# Designing a nanobody against SecB

Target, the protein-export chaperone SecB from Lactiplantibacillus plantarum: MEHTNGPVIKFQGYRIKKIKYNLYTPDDFNTKISDEGTEKLSFSISLSDDHKVGQVEMKTGFSNESNFQIGEVSVIGQFNINPSVTEREQIKMYLSQNGAAMLYPYVRVITSMITALDKGNVSILKTVNFTEFSE

Starting nanobody, numbered sequentially rather than by an antibody scheme: QVQLQESGGGLVQAGGSLRLSCAVSGITSPPEAMYWYRQAPGKQRELVAIIFIDGVSSYADSAKGRFTISRDNTKNTVYLQMDNLKPEDTAVYYCNAYHRGRNYWGQGTQVTVSS

Structure prediction before any mutation:
Amino acid sequence: MEHTNGPVIKFQGYRIKKIKYNLYTPDDFNTKISDEGTEKLSFSISLSDDHKVGQVEMKTGFSNESNFQIGEVSVIGQFNINPSVTEREQIKMYLSQNGAAMLYPYVRVITSMITALDKGNVSILKTVNFTEFSE
Amino acid sequence: QVQLQESGGGLVQAGGSLRLSCAVSGITSPPEAMYWYRQAPGKQRELVAIIFIDGVSSYADSAKGRFTISRDNTKNTVYLQMDNLKPEDTAVYYCNAYHRGRNYWGQGTQVTVSS
């Protein structure tokens, strides 16, 4: 039917597995970046025993240097496997190629949103003394 | 229409270096991801490195620390700098591009590392 002509994998969605986002003093930040850097992007593939469902887990670190913050995110994408494709190594190749390429934009947006939530500039309204105008 | 052309392979002594290139033609925007794979005789094709459109990259364990993937989006070209080459790196190296929901393969370039 149409599944024999359809894509090998279909993206079903993602789940955030982990968010880590910490503020440091400037000295501690500089030391951590110099000594450890941030976690480099990596991903891993898993496939269900019946070959119907595959997963791509993508993990990466990032930093917000202007605000002395370091973060890490791990995201899991879930994919349905076209039943017409049965060879395990071929499925894993599609997950590492198409799966990683489909999941990466979400990881990129998630890291951007985390840093955007914490701009470092806060507008605080001045305290107004209302007691002078009341009874 | 989309075509990938690898170049830069050849014969090199162990400890040497090579720089592979892969130019993508027939597209109007940079590929979302580009890959290097390799296949040694009698072995299955394996991922060496991936690079996304924004330059973020990831490497197989066998390539970490020795190989560097990079891309030039103005030329739609991906590169693989291979340093400290070992006989085990002997393989046909294939370029792959993920573009608009499809994968495209090059024909491969031979890398041979002699002891």
């Amino acid at each position: 039917m149409e599944h024999t002509n359809g894509p090998v994998i279909k993206f079903q969605g993602y789940r955030i597995k982990k968010i880590k986002y910490n503020l440091y003093t400037p000295d501690d930040f500089n030391t951590k970046i110099s000594d450890e850097g941030t976690e480099k992007l990596s991903f891993s593939i898993s496939l269900s025993d019946d070959h119907k469902v595959g997963q791509v887990e993508m993990k990466t670190g990032f930093s917000n240097e202007s605000n002395f913050q370091i973060g890490e995110v791990s995201v899991i994408g879930q994919f349905n496997i076209n039943p017409s494709v049965t060879e395990r190594e071929q499925i894993k190749m599609y997950l590492s190629q198409n799966g990683a390429a489909m999941l990466y934009p979400y990881v990129r947006v998630i890291t951007s949103m985390i840093t955007a939530l914490d701009k470092g500039n806060v507008s605080i309204l001045k305290t107004v003394n209302f007691t002078e105008f009341s009874e | 229409q989309v075509q990938l052309q690898e170049s830069g392979g050849g014969l090199v002594q162990a400890g040497g270096s090579l720089r592979l290139s892969c130019a993508v033609s027939g597209i109007t925007s940079p590929p979302e991801a580009m890959y290097w794979y390799r296949q040694a005789p009698g072995k299955q094709r394996e991922l060496v490195a991936i690079i996304f459109i924004d330059g973020v990259s990831s490497y197989a364990d066998s390539a970490k620390g020795r190989f560097t993937i990079s891309r030039d989006n103005t030329k739609n070209t991906v590169y693989l700098q291979m340093d400290n080459l070992k006989p085990e790196d002997t393989a046909v190296y294939y370029c792959n591009a993920y573009h608009r929901g499809r994968n495209y393969w090059g024909q491969g370039t031979q890398v041979t590392v002699s002891s």

Every structure here is predicted, and every verdict on binding is computed from those structures rather than measured.

## 1. F52M and S58A

In the binder's CDR2, Phe52 rests against target Leu41 and Tyr104, and Ser58 hydrogen-bonds to the Leu41 backbone. What do F52M and S58A do?

Result: The pair is predicted to be neutral, and the parent sequence stays. Methionine keeps both partners. Alanine still touches Leu41 but forfeits the hydrogen bond, perhaps offset by a new contact between binder Leu47 and target Phe43.

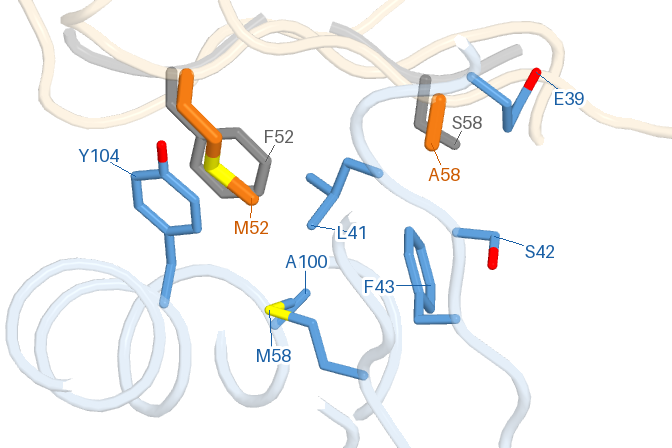
F52M and S58A near target Leu41, Phe43 and Tyr104, with old side chains gray, new ones orange and target residues blue. These views use one predicted model apiece and draw its polar contacts as dashes; the description keeps to bonds found in a majority of the models.

## 2. S57T and S58A

Binder Ser57 grazes target Leu41, beside the hydrogen-bonding Ser58. How does S57T with S58A fare?

Result: This is a predicted loss, with no reliable binding pose. S58A was tolerated in design 1, so either threonine fits poorly or the missing bond goes uncompensated here.

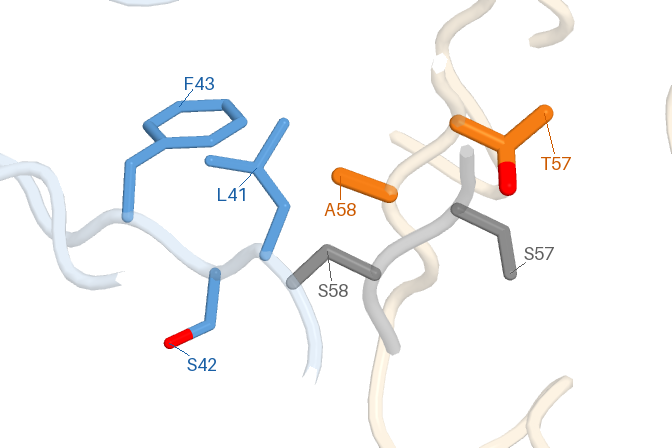
S57T and S58A near target Leu41, Ser42 and Phe43.

## 3. Y35L

The binder's CDR1 Tyr35 lies against target Gln97 and hydrogen-bonds to its backbone. What follows from Y35L?

Result: The predicted effect is strongly negative, and the binder's placement becomes uncertain. Leucine cannot hydrogen-bond through its side chain and probably suits this polar spot poorly.

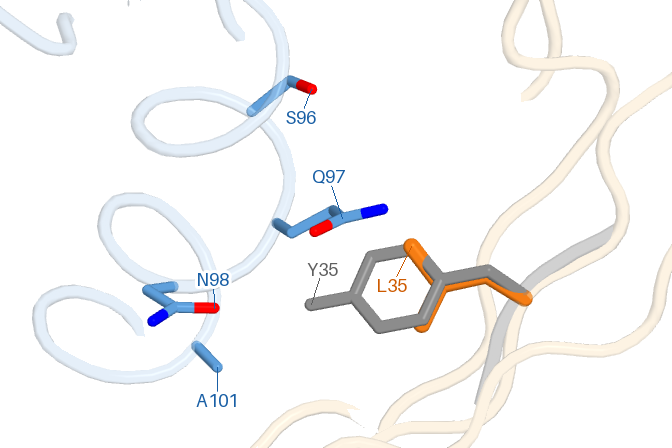
Y35L overlaid on the parent pose, near target Gln97.

## 4. N103Q

In CDR3, binder Asn103 touches target Gln97 and hydrogen-bonds to Asn98. What does N103Q do?

Result: It is predicted to be very harmful, leaving no dependable pose. The amide survives, but an extra carbon may push it out of register with Asn98.

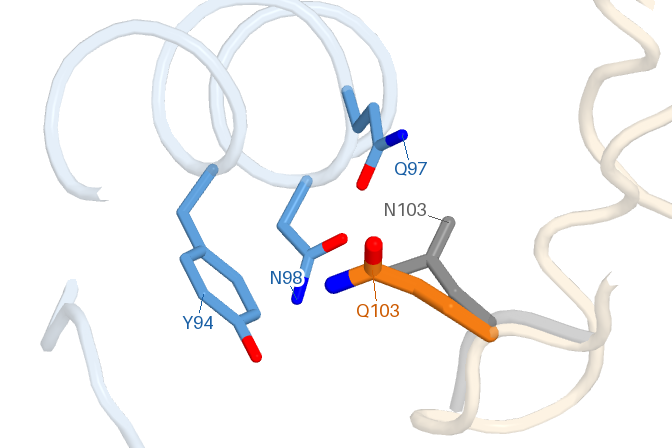
N103Q overlaid on the parent pose, near target Gln97 and Asn98.

## 5. Y35D and F52Y

Binder Tyr35 meets target Gln97, while Phe52 meets Leu41 and Tyr104. What happens with Y35D and F52Y?

Result: A large loss is predicted, with no settled pose. Burying either a charge at 35 or a hydroxyl at 52 could be costly.

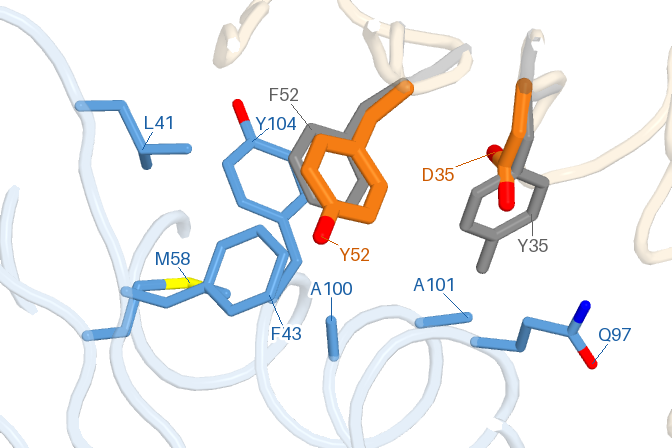
Y35D and F52Y overlaid on the parent pose, near target Leu41, Gln97 and Tyr104.

## 6. Y35L and F52W

With the same binder residues facing target Gln97, Leu41 and Tyr104, how does Y35L with F52W fare?

Result: The pair is predicted to be strongly deleterious, again without a trustworthy pose. Y35L did as much alone, so this says little about tryptophan.

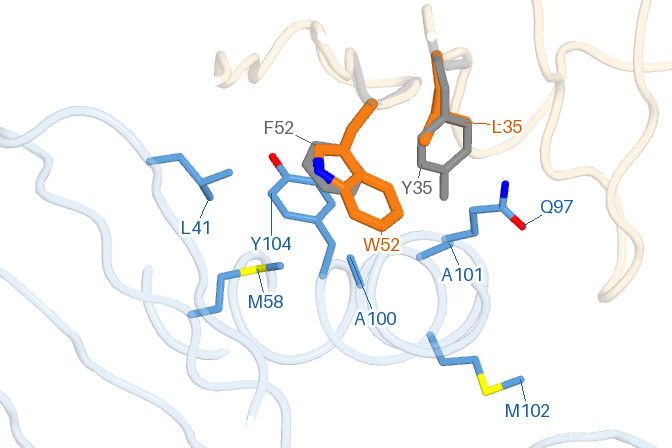
Y35L and F52W overlaid on the parent pose, near target Leu41, Gln97 and Tyr104.

## 7. A33L

Binder Ala33, in CDR1, just brushes target Ala101. What is the effect of A33L?

Result: The predicted effect is sharply negative, and no clear pose emerges. There is probably too little room for leucine against the target helix.

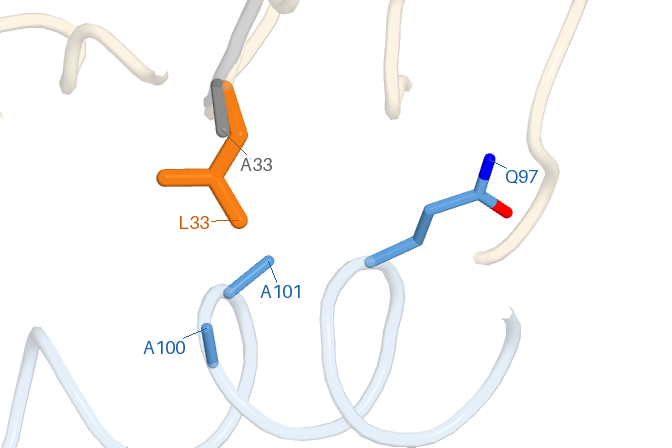
A33L overlaid on the parent pose, near target Ala100 and Ala101.

## 8. Y35T and S57A

Binder Tyr35 bonds to the backbone of target Gln97, and Ser57 skims Leu41. What do Y35T and S57A do?

Result: They are predicted to be helpful, and this design becomes the parent sequence. Both new residues touch the target only lightly, while binder Ser58 gains contact with target Phe43. A smaller residue that keeps a hydroxyl at 35 may let the binder settle differently, though neither substitution is tested alone.

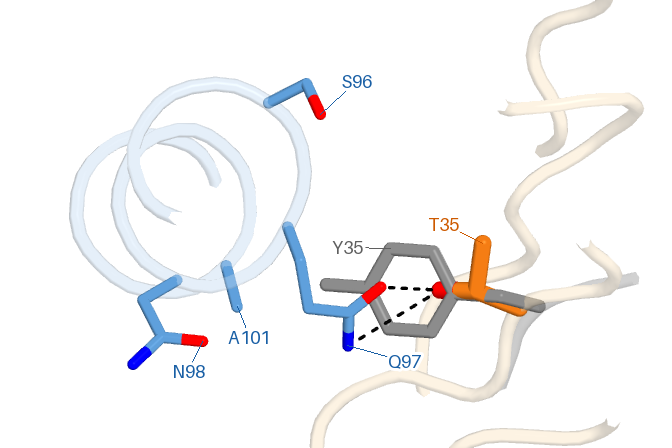
Y35T near target Ser96, Gln97 and Asn98.

## 9. N96Q

The binder's CDR3 Asn96 now presses against target Gln97 and hydrogen-bonds to it. How does N96Q fare?

Result: A loss is predicted. Glutamine loses the bond and hardly reaches Gln97, suggesting that the longer side chain must turn away.

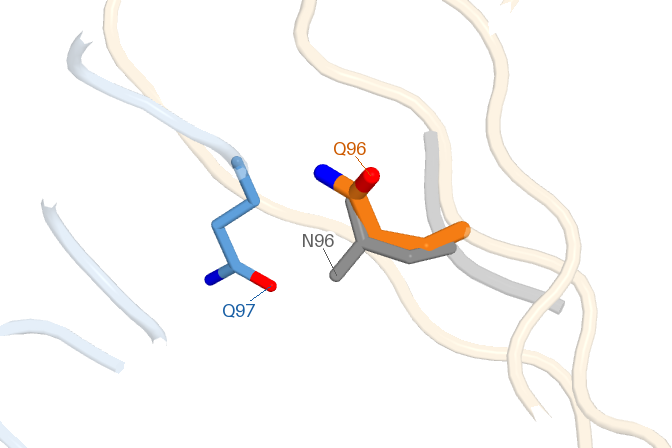
N96Q beside target Gln97.

## 10. S58T and N103L

Binder Ser58 hydrogen-bonds to the target's Leu41 backbone and touches Phe43, while Asn103 bonds to Asn98. What follows from S58T and N103L?

Result: Together they are predicted to be very harmful, with no reliable pose. Leucine cannot keep the Asn98 bond, and threonine's methyl may crowd its site; either could be responsible.

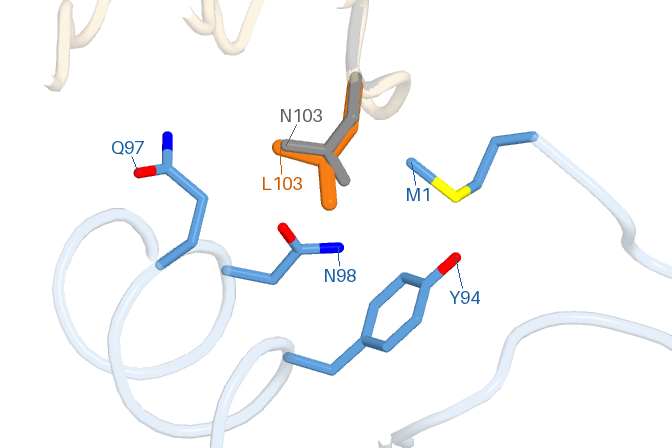
N103L overlaid on the parent pose, near target Tyr94, Gln97 and Asn98.

## 11. D54V and V56I

In CDR2, binder Asp54 forms a salt bridge with target Arg108 and a hydrogen bond with Tyr104. Val56 lies against Leu41 and Tyr104. What do D54V and V56I do?

Result: The predicted loss is large, and the pose is uncertain. Removing the carboxylate is the likelier cause, since valine can make neither polar interaction, but isoleucine may contribute.

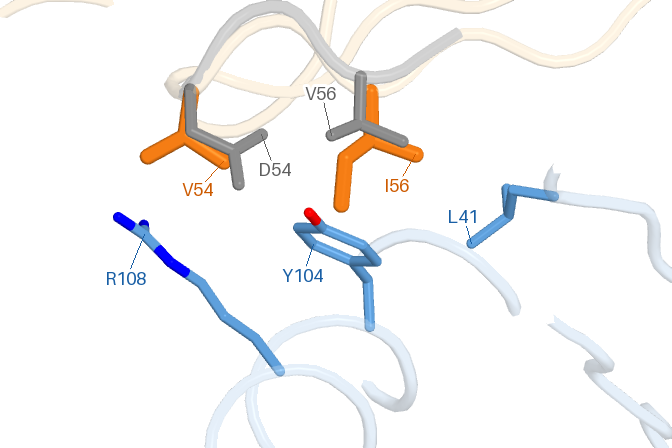
D54V and V56I overlaid on the parent pose, near target Leu41, Tyr104 and Arg108.

## 12. N96S

Binder Asn96 both touches and hydrogen-bonds to target Gln97. What happens with N96S?

Result: A large gain is predicted, making this the new parent sequence. Serine keeps the bond, and contacts appear nearby: binder Tyr37 hydrogen-bonds to the target's own Ser96, Tyr98 meets Gln97, and Asn103 meets Tyr94. Taken with design 9, this suggests that a shorter polar side chain lets the surfaces close together.

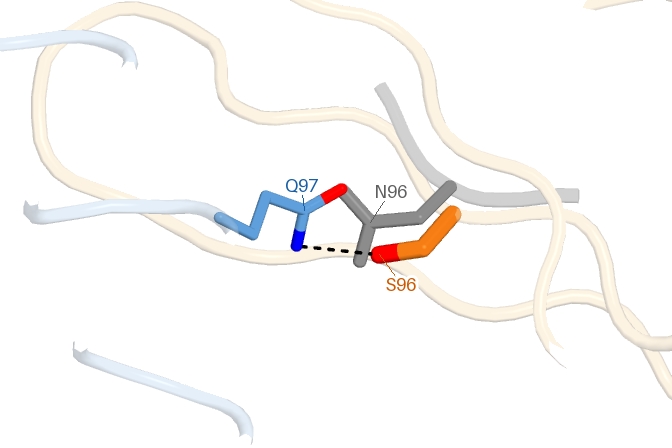
N96S beside target Gln97.

## 13. F52L

Binder Phe52 now contacts target Leu41, Ala100, Ala101 and Tyr104. What does F52L do?

Result: It is predicted to be deleterious. Leucine retains only Tyr104, and binder Tyr37 loses its bond to target Ser96. Leucine seems too short to span a patch that phenylalanine, and perhaps flexible methionine, can reach across.

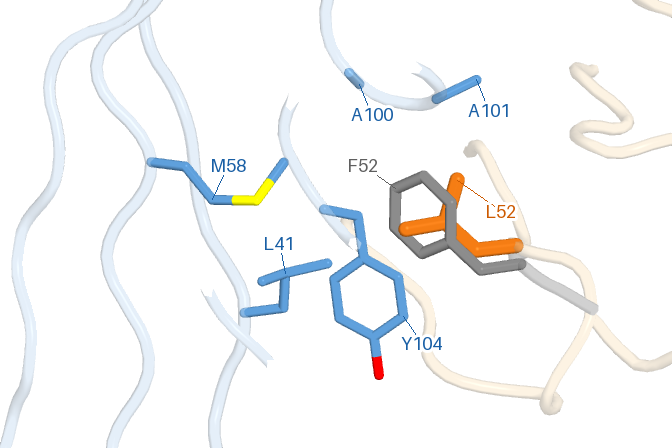
F52L near target Leu41, Ala100, Ala101 and Tyr104.

## 14. A97F and N103T

In CDR3, binder Ala97 grazes target Gln97, while Asn103 touches Tyr94 and bonds to Asn98. How do A97F and N103T fare?

Result: They are predicted to be harmless but no improvement, so neither is kept. Phenylalanine adds no real contact. Threonine gives up Tyr94 but preserves the Asn98 bond, which may be what matters most at 103.

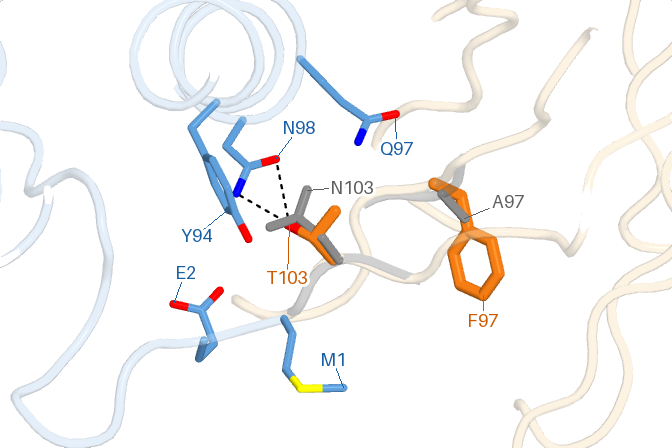
A97F and N103T near target Tyr94, Gln97 and Asn98.

## 15. T35V and F52W

In the parent sequence, binder Thr35 now hydrogen-bonds to target Gln97, and Phe52 covers the patch between Leu41 and Tyr104. What follows from T35V and F52W?

Result: The predicted effect is strongly negative, with no dependable pose. Valine has threonine's shape without its hydroxyl, and tryptophan may be too bulky. Their shares cannot be separated.

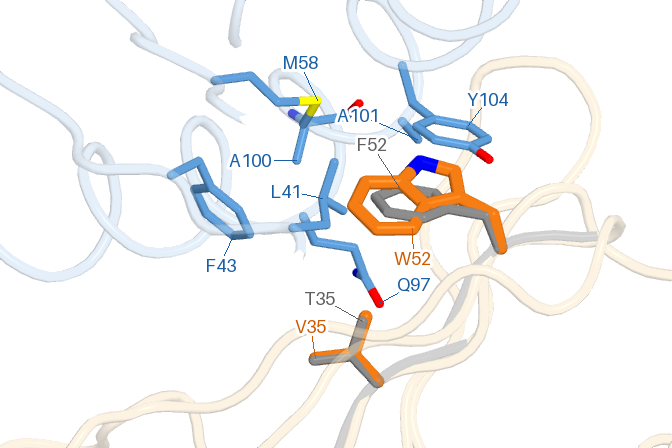
T35V and F52W overlaid on the parent pose, near target Leu41, Gln97 and Tyr104.

## 16. I53P and R102S

The binder's CDR2 Ile53 has no lasting target contact, while CDR3 Arg102 touches target Glu2. What do I53P and R102S do?

Result: The pair is predicted to be beneficial and passes into the parent sequence. Neither new residue holds a steady contact, so the interface does not explain the gain. Proline might stiffen CDR2, but that is conjecture.

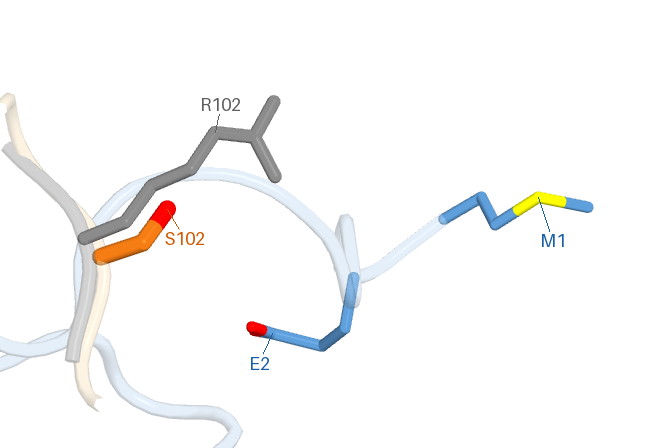
R102S near target Met1 and Glu2.

## 17. I50W and A57E

In CDR2, binder Ile50 rests on target Phe43, and Ala57 brushes Leu41. What happens with I50W and A57E?

Result: A large loss is predicted, despite added contacts. Tryptophan keeps Phe43 and bonds to the target's Ser96 backbone, binder Leu47 reaches Phe43, and Asn103 bonds to Gln97. However, binder Tyr37 no longer packs against target Met93, nor Phe52 against Ala101. The bulky ring may shift the binder, though the still peripheral glutamate cannot be excluded.

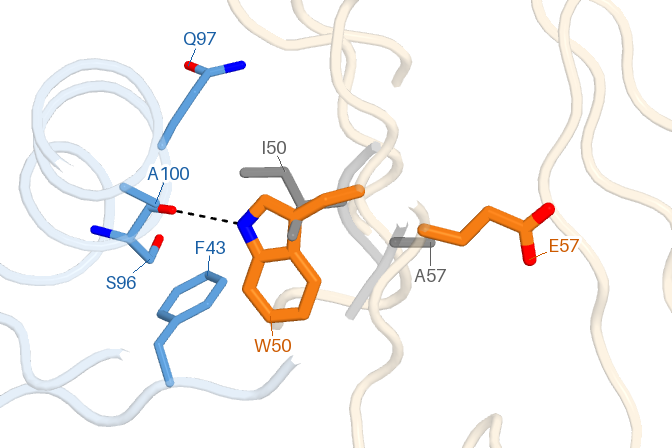
I50W and A57E, with target Phe43, Ser96, Gln97 and Ala100.

## The best design

Design 16 is the best overall, carrying Y35T, I53P, S57A, N96S and R102S. Its interface is confidently modelled, and its predicted gain over the start is large.

Final sequence: QVQLQESGGGLVQAGGSLRLSCAVSGITSPPEAMTWYRQAPGKQRELVAIIFPDGVASYADSAKGRFTISRDNTKNTVYLQMDNLKPEDTAVYYCSAYHRGSNYWGQGTQVTVSS

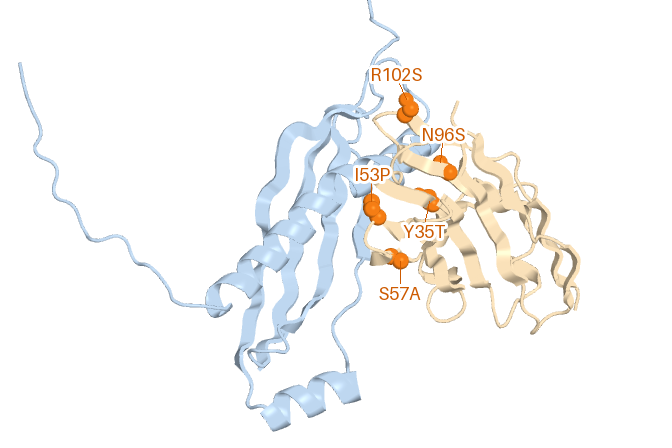
The final complex, with the target pale blue, the binder pale orange and side chains that differ from the start as orange spheres.

## What this target wants

Around target Gln97 and Asn98, the predictions favor compact hydrogen-bonding side chains: threonine at binder position 35, serine at 96, and asparagine or perhaps threonine at 103, with Tyr98 packing alongside.

Toward target Leu41, Phe43 and Tyr104, they favor moderately sized hydrophobic residues, namely binder Ile50, Phe52 and Val56. At the edges of this patch, Asp54 pairs with target Arg108 and Ser58 bonds to the Leu41 backbone. The binder's framework also takes part, with Tyr37, Arg45 and Trp105 gathered on target Met93, although none of these is varied.

The predictions disfavor leucine at binder positions 33, 35 and 52, and lengthening to glutamine at 96 or 103. Tryptophan at 50 or 52 and removal of the Asp54 charge also look risky, though they are seen only alongside other substitutions. Overall, a close fit with well-placed polar groups is favored over added bulk.